The target was the bacterial enzyme UDP-3-O-(3-hydroxymyristoyl)glucosamine N-acyltransferase.

Target sequence: MPQVGIAVLEDDVEIGSNSCVDRATTGRTVVGRGTKLDNMVQVGHNVRIGAHCVISGHTGIAGSCTIGNGVAIGGFVGIGDHLKVGDGARIGGKAGITRDVPAGATVFGTPAIDIKESFRLFAALRKLPELLRRVSLLEKKMGSGDNQE

Starting minibinder sequence: GPEEEAKRTKELQEQVEEAVEENQAQLFENVAEEVEAAASEEDQEKIYDEGVEKMKQLQAVDYGLVDPGKSPAGAELLLRKAKGVLQ

Co-folded model of the target and the binder:
Amino acid sequence: MPQVGIAVLEDDVEIGSNSCVDRATTGRTVVGRGTKLDNMVQVGHNVRIGAHCVISGHTGIAGSCTIGNGVAIGGFVGIGDHLKVGDGARIGGKAGITRDVPAGATVFGTPAIDIKESFRLFAALRKLPELLRRVSLLEKKMGSGDNQE
Amino acid sequence: GPEEEAKRTKELQEQVEEAVEENQAQLFENVAEEVEAAASEEDQEKIYDEGVEKMKQLQAVDYGLVDPGKSPAGAELLLRKAKGVLQ
């Protein structure tokens, strides 16, 4: 399929080595004023990146995403298709973005969630083997009682 | 020369990335351990909030590789910051 769109780099954009900005299929792929892309960043078709973003190396942004202004994105991040990242969001390195990120949010992980929730989840997961053991013991006690109905 | 400076900067940048990754993993472990030992849910929330702030500091170091980390001096500063977050 022929692609007839363009790629637009606004003033003061910096792009690191081996980074790619795909032109749009139709319309425009845009990298906004003052945004800095590190090395080996992939900007997909029809992505719109706002002003003064920082996007660290080895990060890929799938097609038709909208990245707001003043967004900071760590390295090795993957952003899925047709997602919106709100102004001022902070995305931790190696995160997998599978849903929209609210403006000002700080997210981490795969799938990426709020960083505080990431800490809660990790703490809970460390206790999960013990919790499963405790539940098994409780079920046996309940089953013994139920069996004596 | 310029080639040696570029090689040194890249090596420092790799060390920064490694330090951030290692300290993020350690931060998750530290927070989980502190929460497990905490006497109350109020204390747990404080531990989580402190963890969030330290994670933001580590993330800021990672973002810095895009701009100040492109020089040996900038990369060295970022490396010291990464190593100091959990201190």
């Amino acid at each position: 399929m022929p692609q007839v769109g363009i790629a637009v780099l606004e003033d003061d954009v910096e792009i690191g080595s081996n980074s790619c900005v795909d032109r749009a299929t139709t319309g425009r792929t845009v990298v906004g004023r003052g945004t800095k892309l590190d090395n080996m960043v992939q900007v997909g078709h029809n992505v719109r990146i706002g002003a003064h973003c920082v996007i660290s190396g080895h990060t890929g942004i799938a097609g038709s995403c909208t990245i707001g202004n003043g967004v900071a994105i760590g390295g090795f991040v993957g952003i899925g298709d047709h997602l919106k990242v709100g102004d001022g969001a902070r995305i931790g390195g190696k995160a997998g973005i599978t849903r929209d990120v609210p403006a000002g949010a700080t997210v981490f992980g795969t799938p990426a969630i709020d960083i505080k929730e990431s800490f809660r989840l990790f703490a809970a997961l460390r206790k999960l083997p013990e919790l499963l053991r405790r539940v098994s013991l409780l079920e046996k006690k309940m089953g013994s009682g139920d069996n004596q109905e | 020369g310029p080639e040696e400076e570029a090689k040194r900067t890249k090596e420092l940048q790799e060390q920064v990335e490694e330090a951030v990754e290692e300290n993020q993993a350690q931060l998750f472990e530290n927070v989980a351990e502190e929460v497990e030992a905490a006497a109350s849910e109020e204390d747990q929330e404080k531990i989580y909030d402190e963890g969030v702030e330290k994670m933001k500091q580590l993330q800021a170091v990672d973002y810095g590789l895009v701009d100040p980390g492109k020089s040996p001096a900038g990369a060295e500063l970022l490396l010291r910051k990464a190593k100091g977050v959990l201190q």

All structures and effects on binding described here were computed rather than measured.

The first design put leucine in place of the binder's Phe28, aspartate in place of Glu45 and phenylalanine in place of Tyr63. This seemed to hurt predicted binding severely, and the starting design was kept. Phe28 had rested against target Phe108, Ser118, Phe119 and Phe122, Glu45 had paired with target Lys116 and Arg120, and Tyr63 had hydrogen-bonded to the backbone of target Ile91. The variant could not be placed reliably, perhaps because it gave up an aromatic ring, some reach and a hydroxyl together.

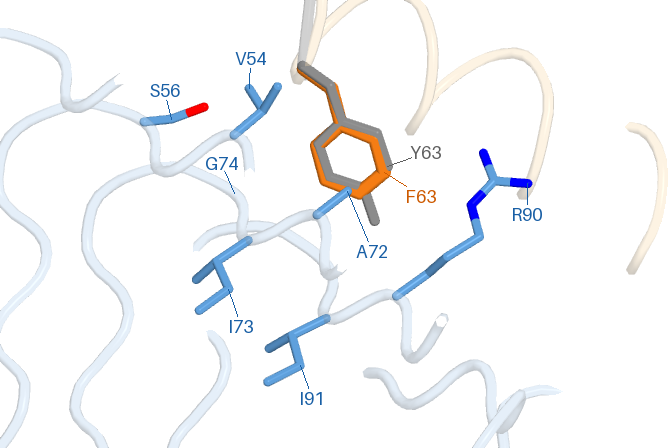
Phenylalanine (orange) in place of Tyr63 (gray), with target residues including Ala72, Arg90 and Ile91 in blue. In every panel, a dashed line is a polar contact in that particular model; the text follows the consensus of the predictions, so the two can differ.

With aspartate in place of Asn30, glutamate in place of Asp62 and leucine in place of Pro68, the binder was predicted to associate more readily than the starting design. Glu62 kept the hydrogen bond to the backbone of target Gly75 and, being longer, also lay against target Gly74. Positions 30 and 68 had no lasting target contact before or after, while binder Asp67 came near the like-charged target Glu14. Glu62 was a plausible source of the gain but was not tested alone. All three substitutions were carried forward in the best design so far.

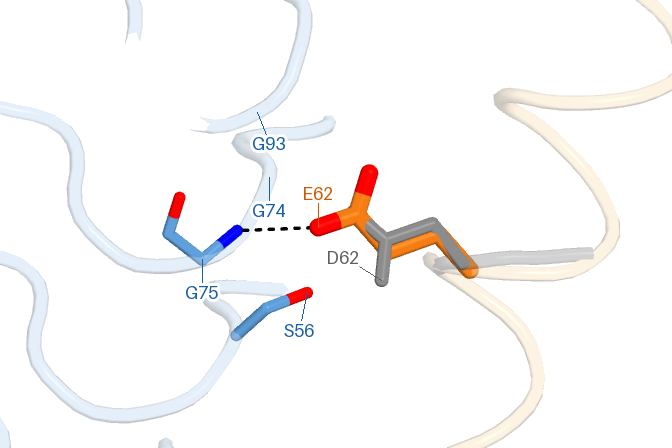
Glutamate in place of Asp62, beside target Gly74 and Gly75.

As a result of phenylalanine in place of Gln24, tyrosine in place of Leu27 and valine in place of Phe28, much predicted affinity was lost. Gln24 had only grazed target Phe108, but Leu27 and Phe28 had both covered target Phe119. No dependable complex emerged. Valine may have been too small for the target's aromatic cluster, although the new rings could also have interfered.

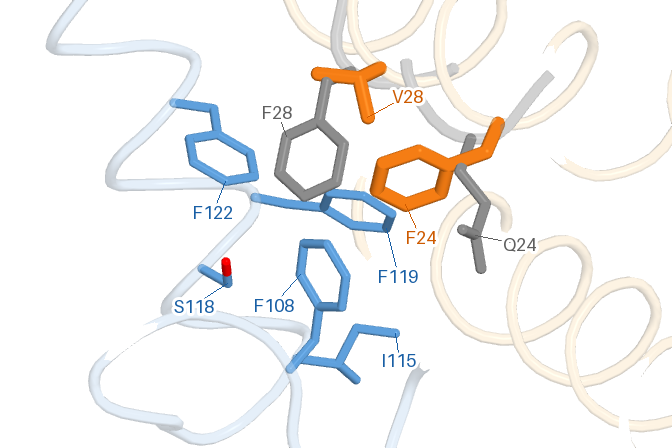
Valine in place of Phe28 and phenylalanine in place of Gln24, near target Phe108, Phe119 and Phe122.

Our calculations indicated that isoleucine in place of Gln59 strongly disfavored complex formation. Both side chains touched target Gly92. Nearby, binder Tyr63 lost its contact with target Arg90 and gained a hydrogen bond to the backbone of target Ala72. These modest shifts did not explain so large a loss, though a side chain branched next to the backbone may have fitted poorly.

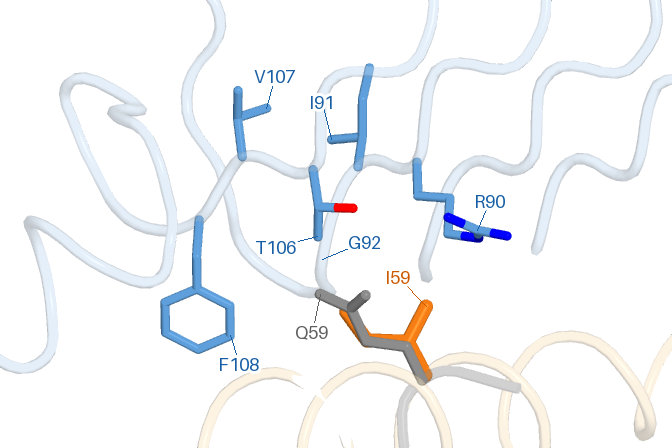
Isoleucine in place of Gln59, near target Arg90 and Gly92.

Lysine in place of Glu62 seemed to do great harm to modelled binding. Glutamate had engaged target Gly74 and Gly75, whereas the lysine variant found no convincing position. Both aspartate and glutamate can accept a hydrogen bond from a backbone amide and lysine cannot, which suggested that this loop suited an acidic partner.

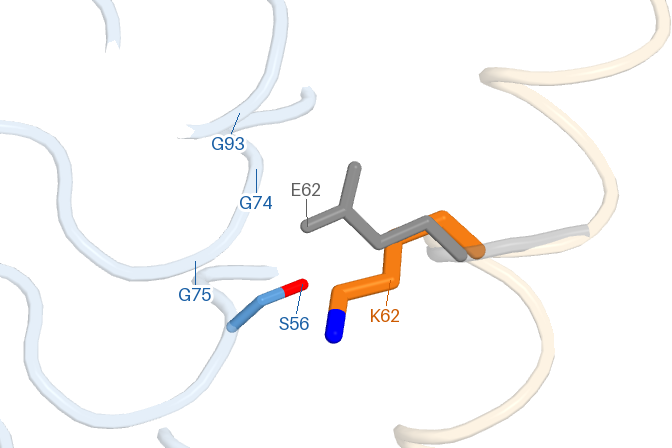
Lysine in place of Glu62, beside target Gly74 and Gly75.

A design with aspartate in place of Leu27, tryptophan in place of Tyr63 and glutamate in place of Asp67 was predicted to associate far less readily than the best design so far. Leu27 had touched target Phe119, Tyr63 had lain along target Ala72, Ile73, Gly74 and Arg90, and Asp67 had formed a salt bridge with target Lys36. The new arrangement was too uncertain to read. A charge on a hydrophobic surface and an oversized ring were both possible causes.

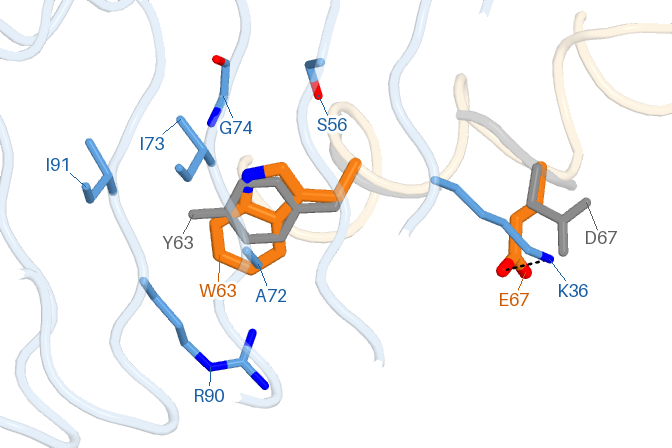
Tryptophan in place of Tyr63 and glutamate in place of Asp67, near target Lys36, Ala72 and Ile91.

With tyrosine in place of Glu29, tyrosine in place of Val31 and tryptophan in place of Glu62, computed affinity fell steeply. Glu29 had paired with target Arg126, Val31 had met target Phe119, and Glu62 had bonded to target Gly75. Removing the acids or adding so much bulk could have been responsible, but there was no trustworthy structure to distinguish these explanations.

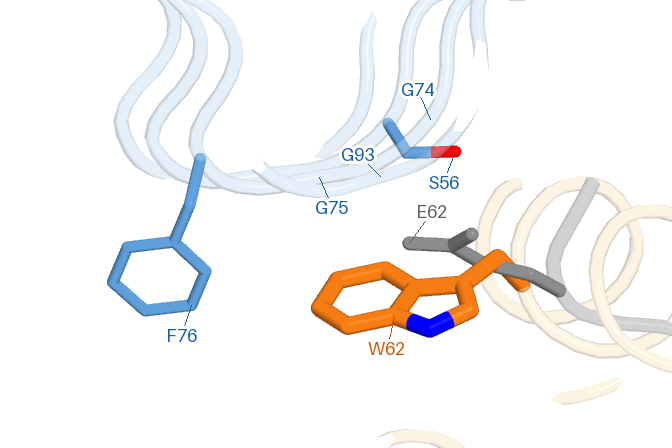
Tryptophan in place of Glu62, near target Gly74, Gly75 and Phe76.

The calculations indicated that isoleucine in place of Phe28, valine in place of Asp49 and phenylalanine in place of Tyr63 weighed heavily against complex formation. The substitutions removed the ring facing the target's phenylalanines, the acid paired with target Lys116 and the hydroxyl bonded to target Ile91. The binder's placement was again unresolved, and no single substitution could be blamed.

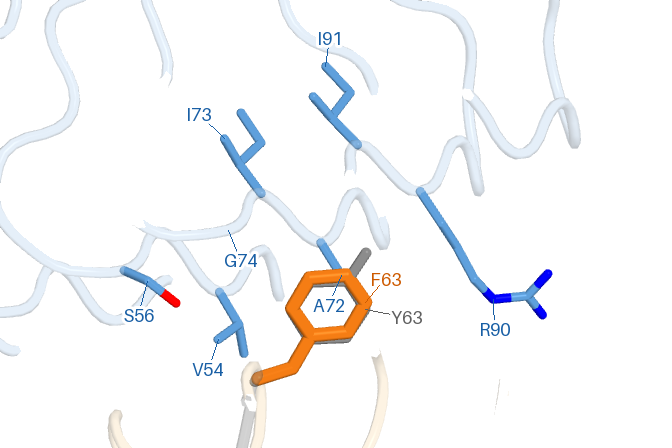
Phenylalanine in place of Tyr63, near target Ile73, Arg90 and Ile91.

Phenylalanine in place of Gln59 seemed to help predicted binding. Glutamine had touched only target Gly92, whereas the ring also reached target Thr106 and Phe108. A flat aromatic side chain probably covered surface that neither glutamine nor the shorter isoleucine could fill. Phe59 joined Asp30, Glu62 and Leu68 in the best design so far.

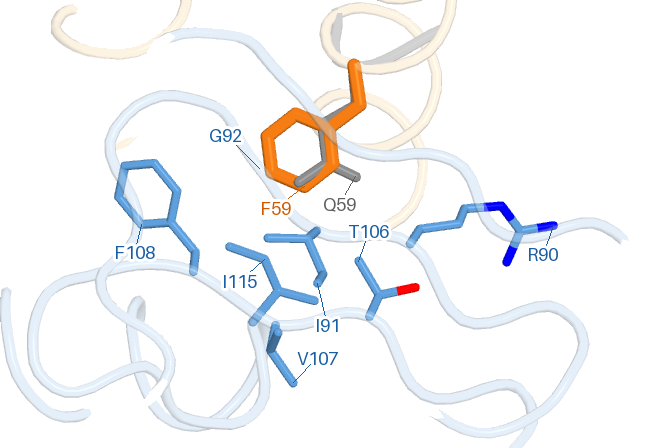
Phenylalanine in place of Gln59, near target Gly92, Thr106 and Phe108.

The variant with threonine in place of Asp67 was expected to associate about as readily as the best design so far, and was not kept. Threonine preserved the contact with target Lys36 and removed the negative charge near target Glu14, suggesting that this repulsion had cost little.

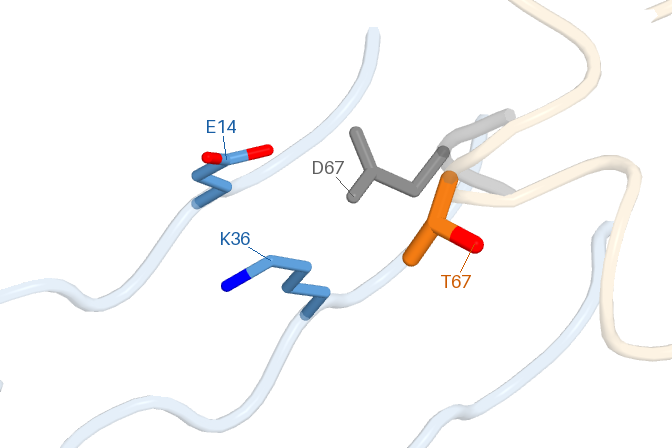
Threonine in place of Asp67, near target Glu14 and Lys36.

As a result of arginine in place of Leu27, tyrosine in place of Glu33 and tryptophan in place of Tyr48, predicted affinity dropped sharply. Arg27 still met target Phe119, but Tyr33 gave up a salt bridge with target Arg126 and merely brushed target Lys127. Trp48 traded contact with target Lys116 for Ala123. Binder Phe28 lost target Ser118, and binder Glu29 and Ala32 lost target Phe122, suggesting a shift of the first helix. New contacts, including a salt bridge from binder Glu36 to target Lys127, apparently did not compensate.

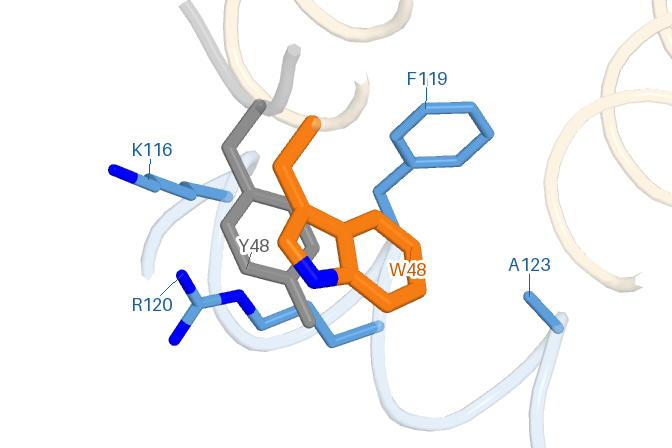
Tryptophan in place of Tyr48, near target Lys116, Phe119, Arg120 and Ala123.

Our calculations indicated that tryptophan in place of Phe59 was roughly neutral toward complex formation. The larger ring additionally reached target Ile91, Val107 and Ile115, and binder Gln24 settled against target Phe108. However, binder Glu62 and Tyr63 lost their packing against target Gly74 and Arg90, respectively. Gains and losses may have cancelled, and phenylalanine stayed.

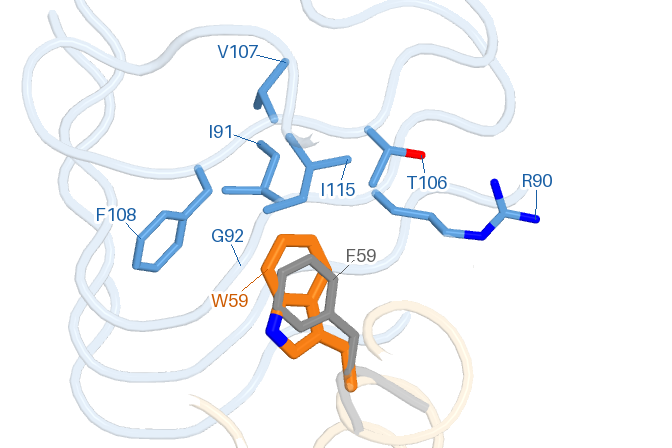
Tryptophan in place of Phe59, near target Val107, Phe108 and Ile115.

Isoleucine in place of Leu65 seemed not to matter for predicted binding and was not adopted. Leucine had made no consistent contact and isoleucine only skimmed target Asp38, as might be expected at the rim of an interface.

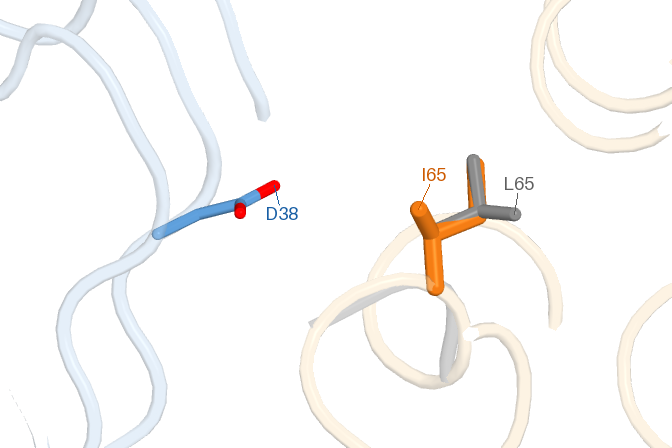
Isoleucine in place of Leu65, near target Asp38.

With isoleucine in place of Val31, the modelled binder associated about as readily as the best design so far. Either side chain leaned on target Phe119 and the extra carbon found no new partner, so valine was retained.

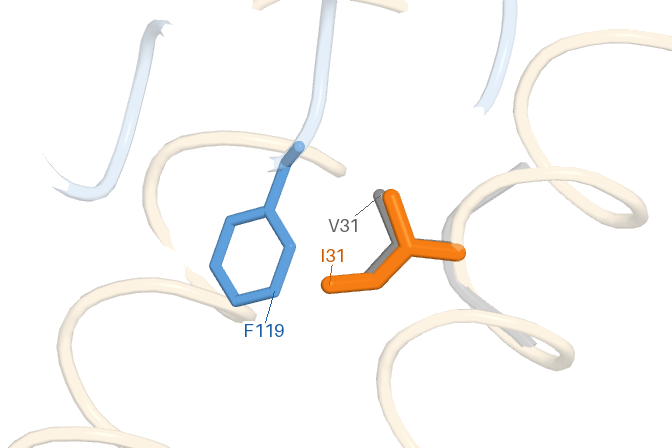
Isoleucine in place of Val31, beside target Phe119.

Glutamine in place of Leu27, alanine in place of Val52 and alanine in place of Val66 resulted in a loss of computed affinity. Gln27 still touched target Phe119, but Ala52 no longer reached target Ile115 or Phe119, and Ala66 lost target Lys36, Val54 and Ser56. Binder Glu33 also lost its salt bridge with target Arg126, while binder Phe59 gained contact with target Ile115. Thinner packing at the alanines was a likely cause, though neither was tested separately.

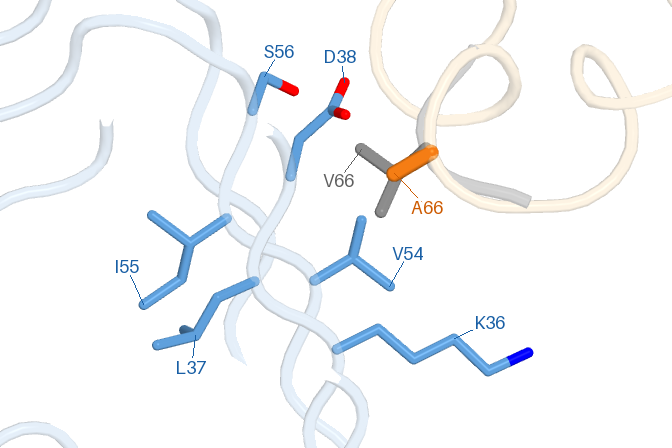
Alanine in place of Val66, near target Lys36, Asp38, Val54 and Ser56.

By our calculations, arginine in place of Met55, glutamate in place of Lys56 and glutamine in place of Phe59 greatly disfavored the complex. Glu56 looked attractive, turning a repulsion with target Arg90 into a salt bridge and hydrogen-bonding to target Thr106. Yet Gln59 surrendered the ring's contacts with target Thr106 and Phe108, reversing an earlier gain. Arg55 kept methionine's contacts with target Ile115 and Phe119 and added Phe108, but placing a charge among these hydrophobic residues was probably costly.

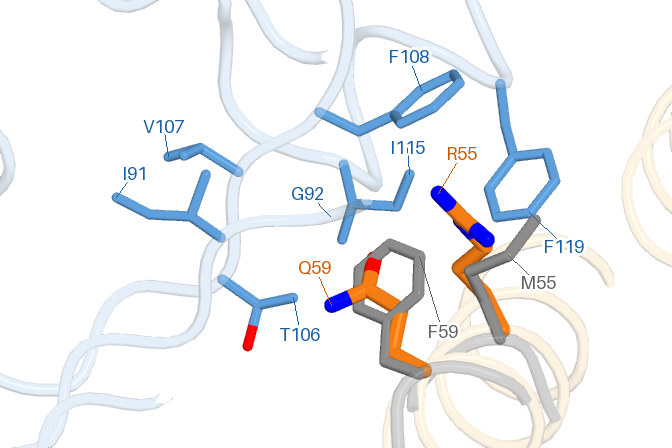
Glutamine in place of Phe59 and arginine in place of Met55, near target Phe108, Ile115 and Phe119.

Tryptophan in place of Tyr48, this time alone, seemed to hurt predicted binding badly. The ring again exchanged target Lys116 for Ala123, binder Phe28 lost target Ser118, and binder Glu29 and Ala32 lost target Phe122. Added contacts with target Ile115 and Arg126 did not make up for this. Tryptophan thus reproduced much of the earlier disturbance by itself, perhaps by wedging the binder's first helix away from the target helix.

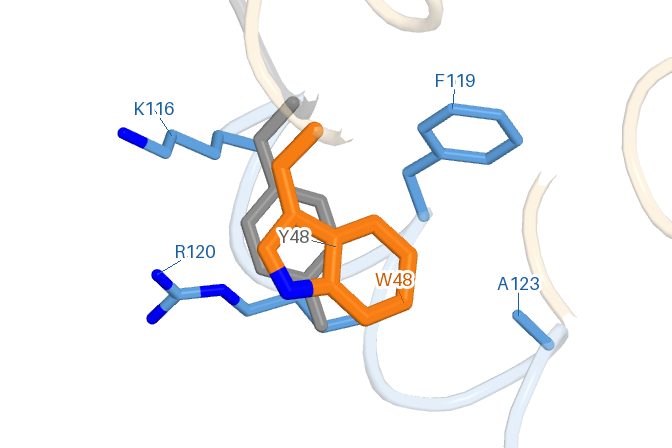
Tryptophan in place of Tyr48, with target Lys116, Phe119, Arg120 and Ala123.

The best design overall carried aspartate in place of Asn30, phenylalanine in place of Gln59, glutamate in place of Asp62 and leucine in place of Pro68. It was predicted to bind far better than the starting design, with a confidently modelled interface.

Final sequence: GPEEEAKRTKELQEQVEEAVEENQAQLFEDVAEEVEAAASEEDQEKIYDEGVEKMKQLFAVEYGLVDLGKSPAGAELLLRKAKGVLQ

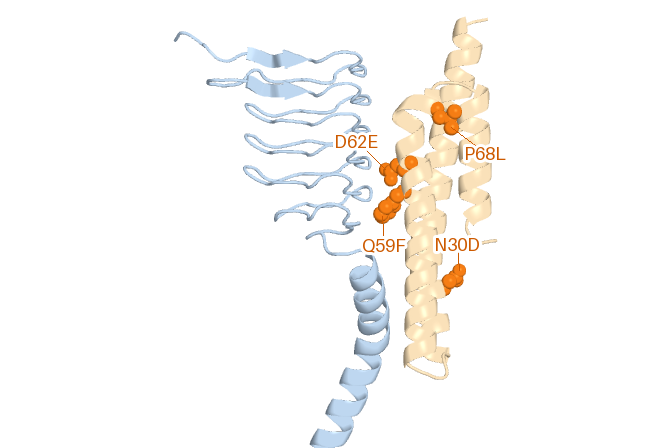
The final complex, with the target pale blue, the binder pale orange and the side chains that differ from the start as orange spheres.

The predictions favored a binder that covered the target's Phe108, Ile115, Phe119 and Phe122 with a largely hydrophobic face made of Leu27, Phe28, valine or isoleucine at 31, Tyr48, Val52, Met55 and an aromatic ring at 59. Along the target's loops they favored an acid at binder position 62, with Tyr63 and Val66 beside it. Binder acids at 29, 33, 45 and 49 complemented target Lys116, Arg120 and Arg126. The evidence was most direct at positions 48, 59 and 62, since most other preferences rested on contacts or combined substitutions, while positions 65 and 67 tolerated the changes tried. The predictions argued against tryptophan at 48, isoleucine at 59 and lysine at 62 and, less certainly, against shrinking Phe28, Val52 or Val66, replacing Tyr63, or putting charges into the hydrophobic face.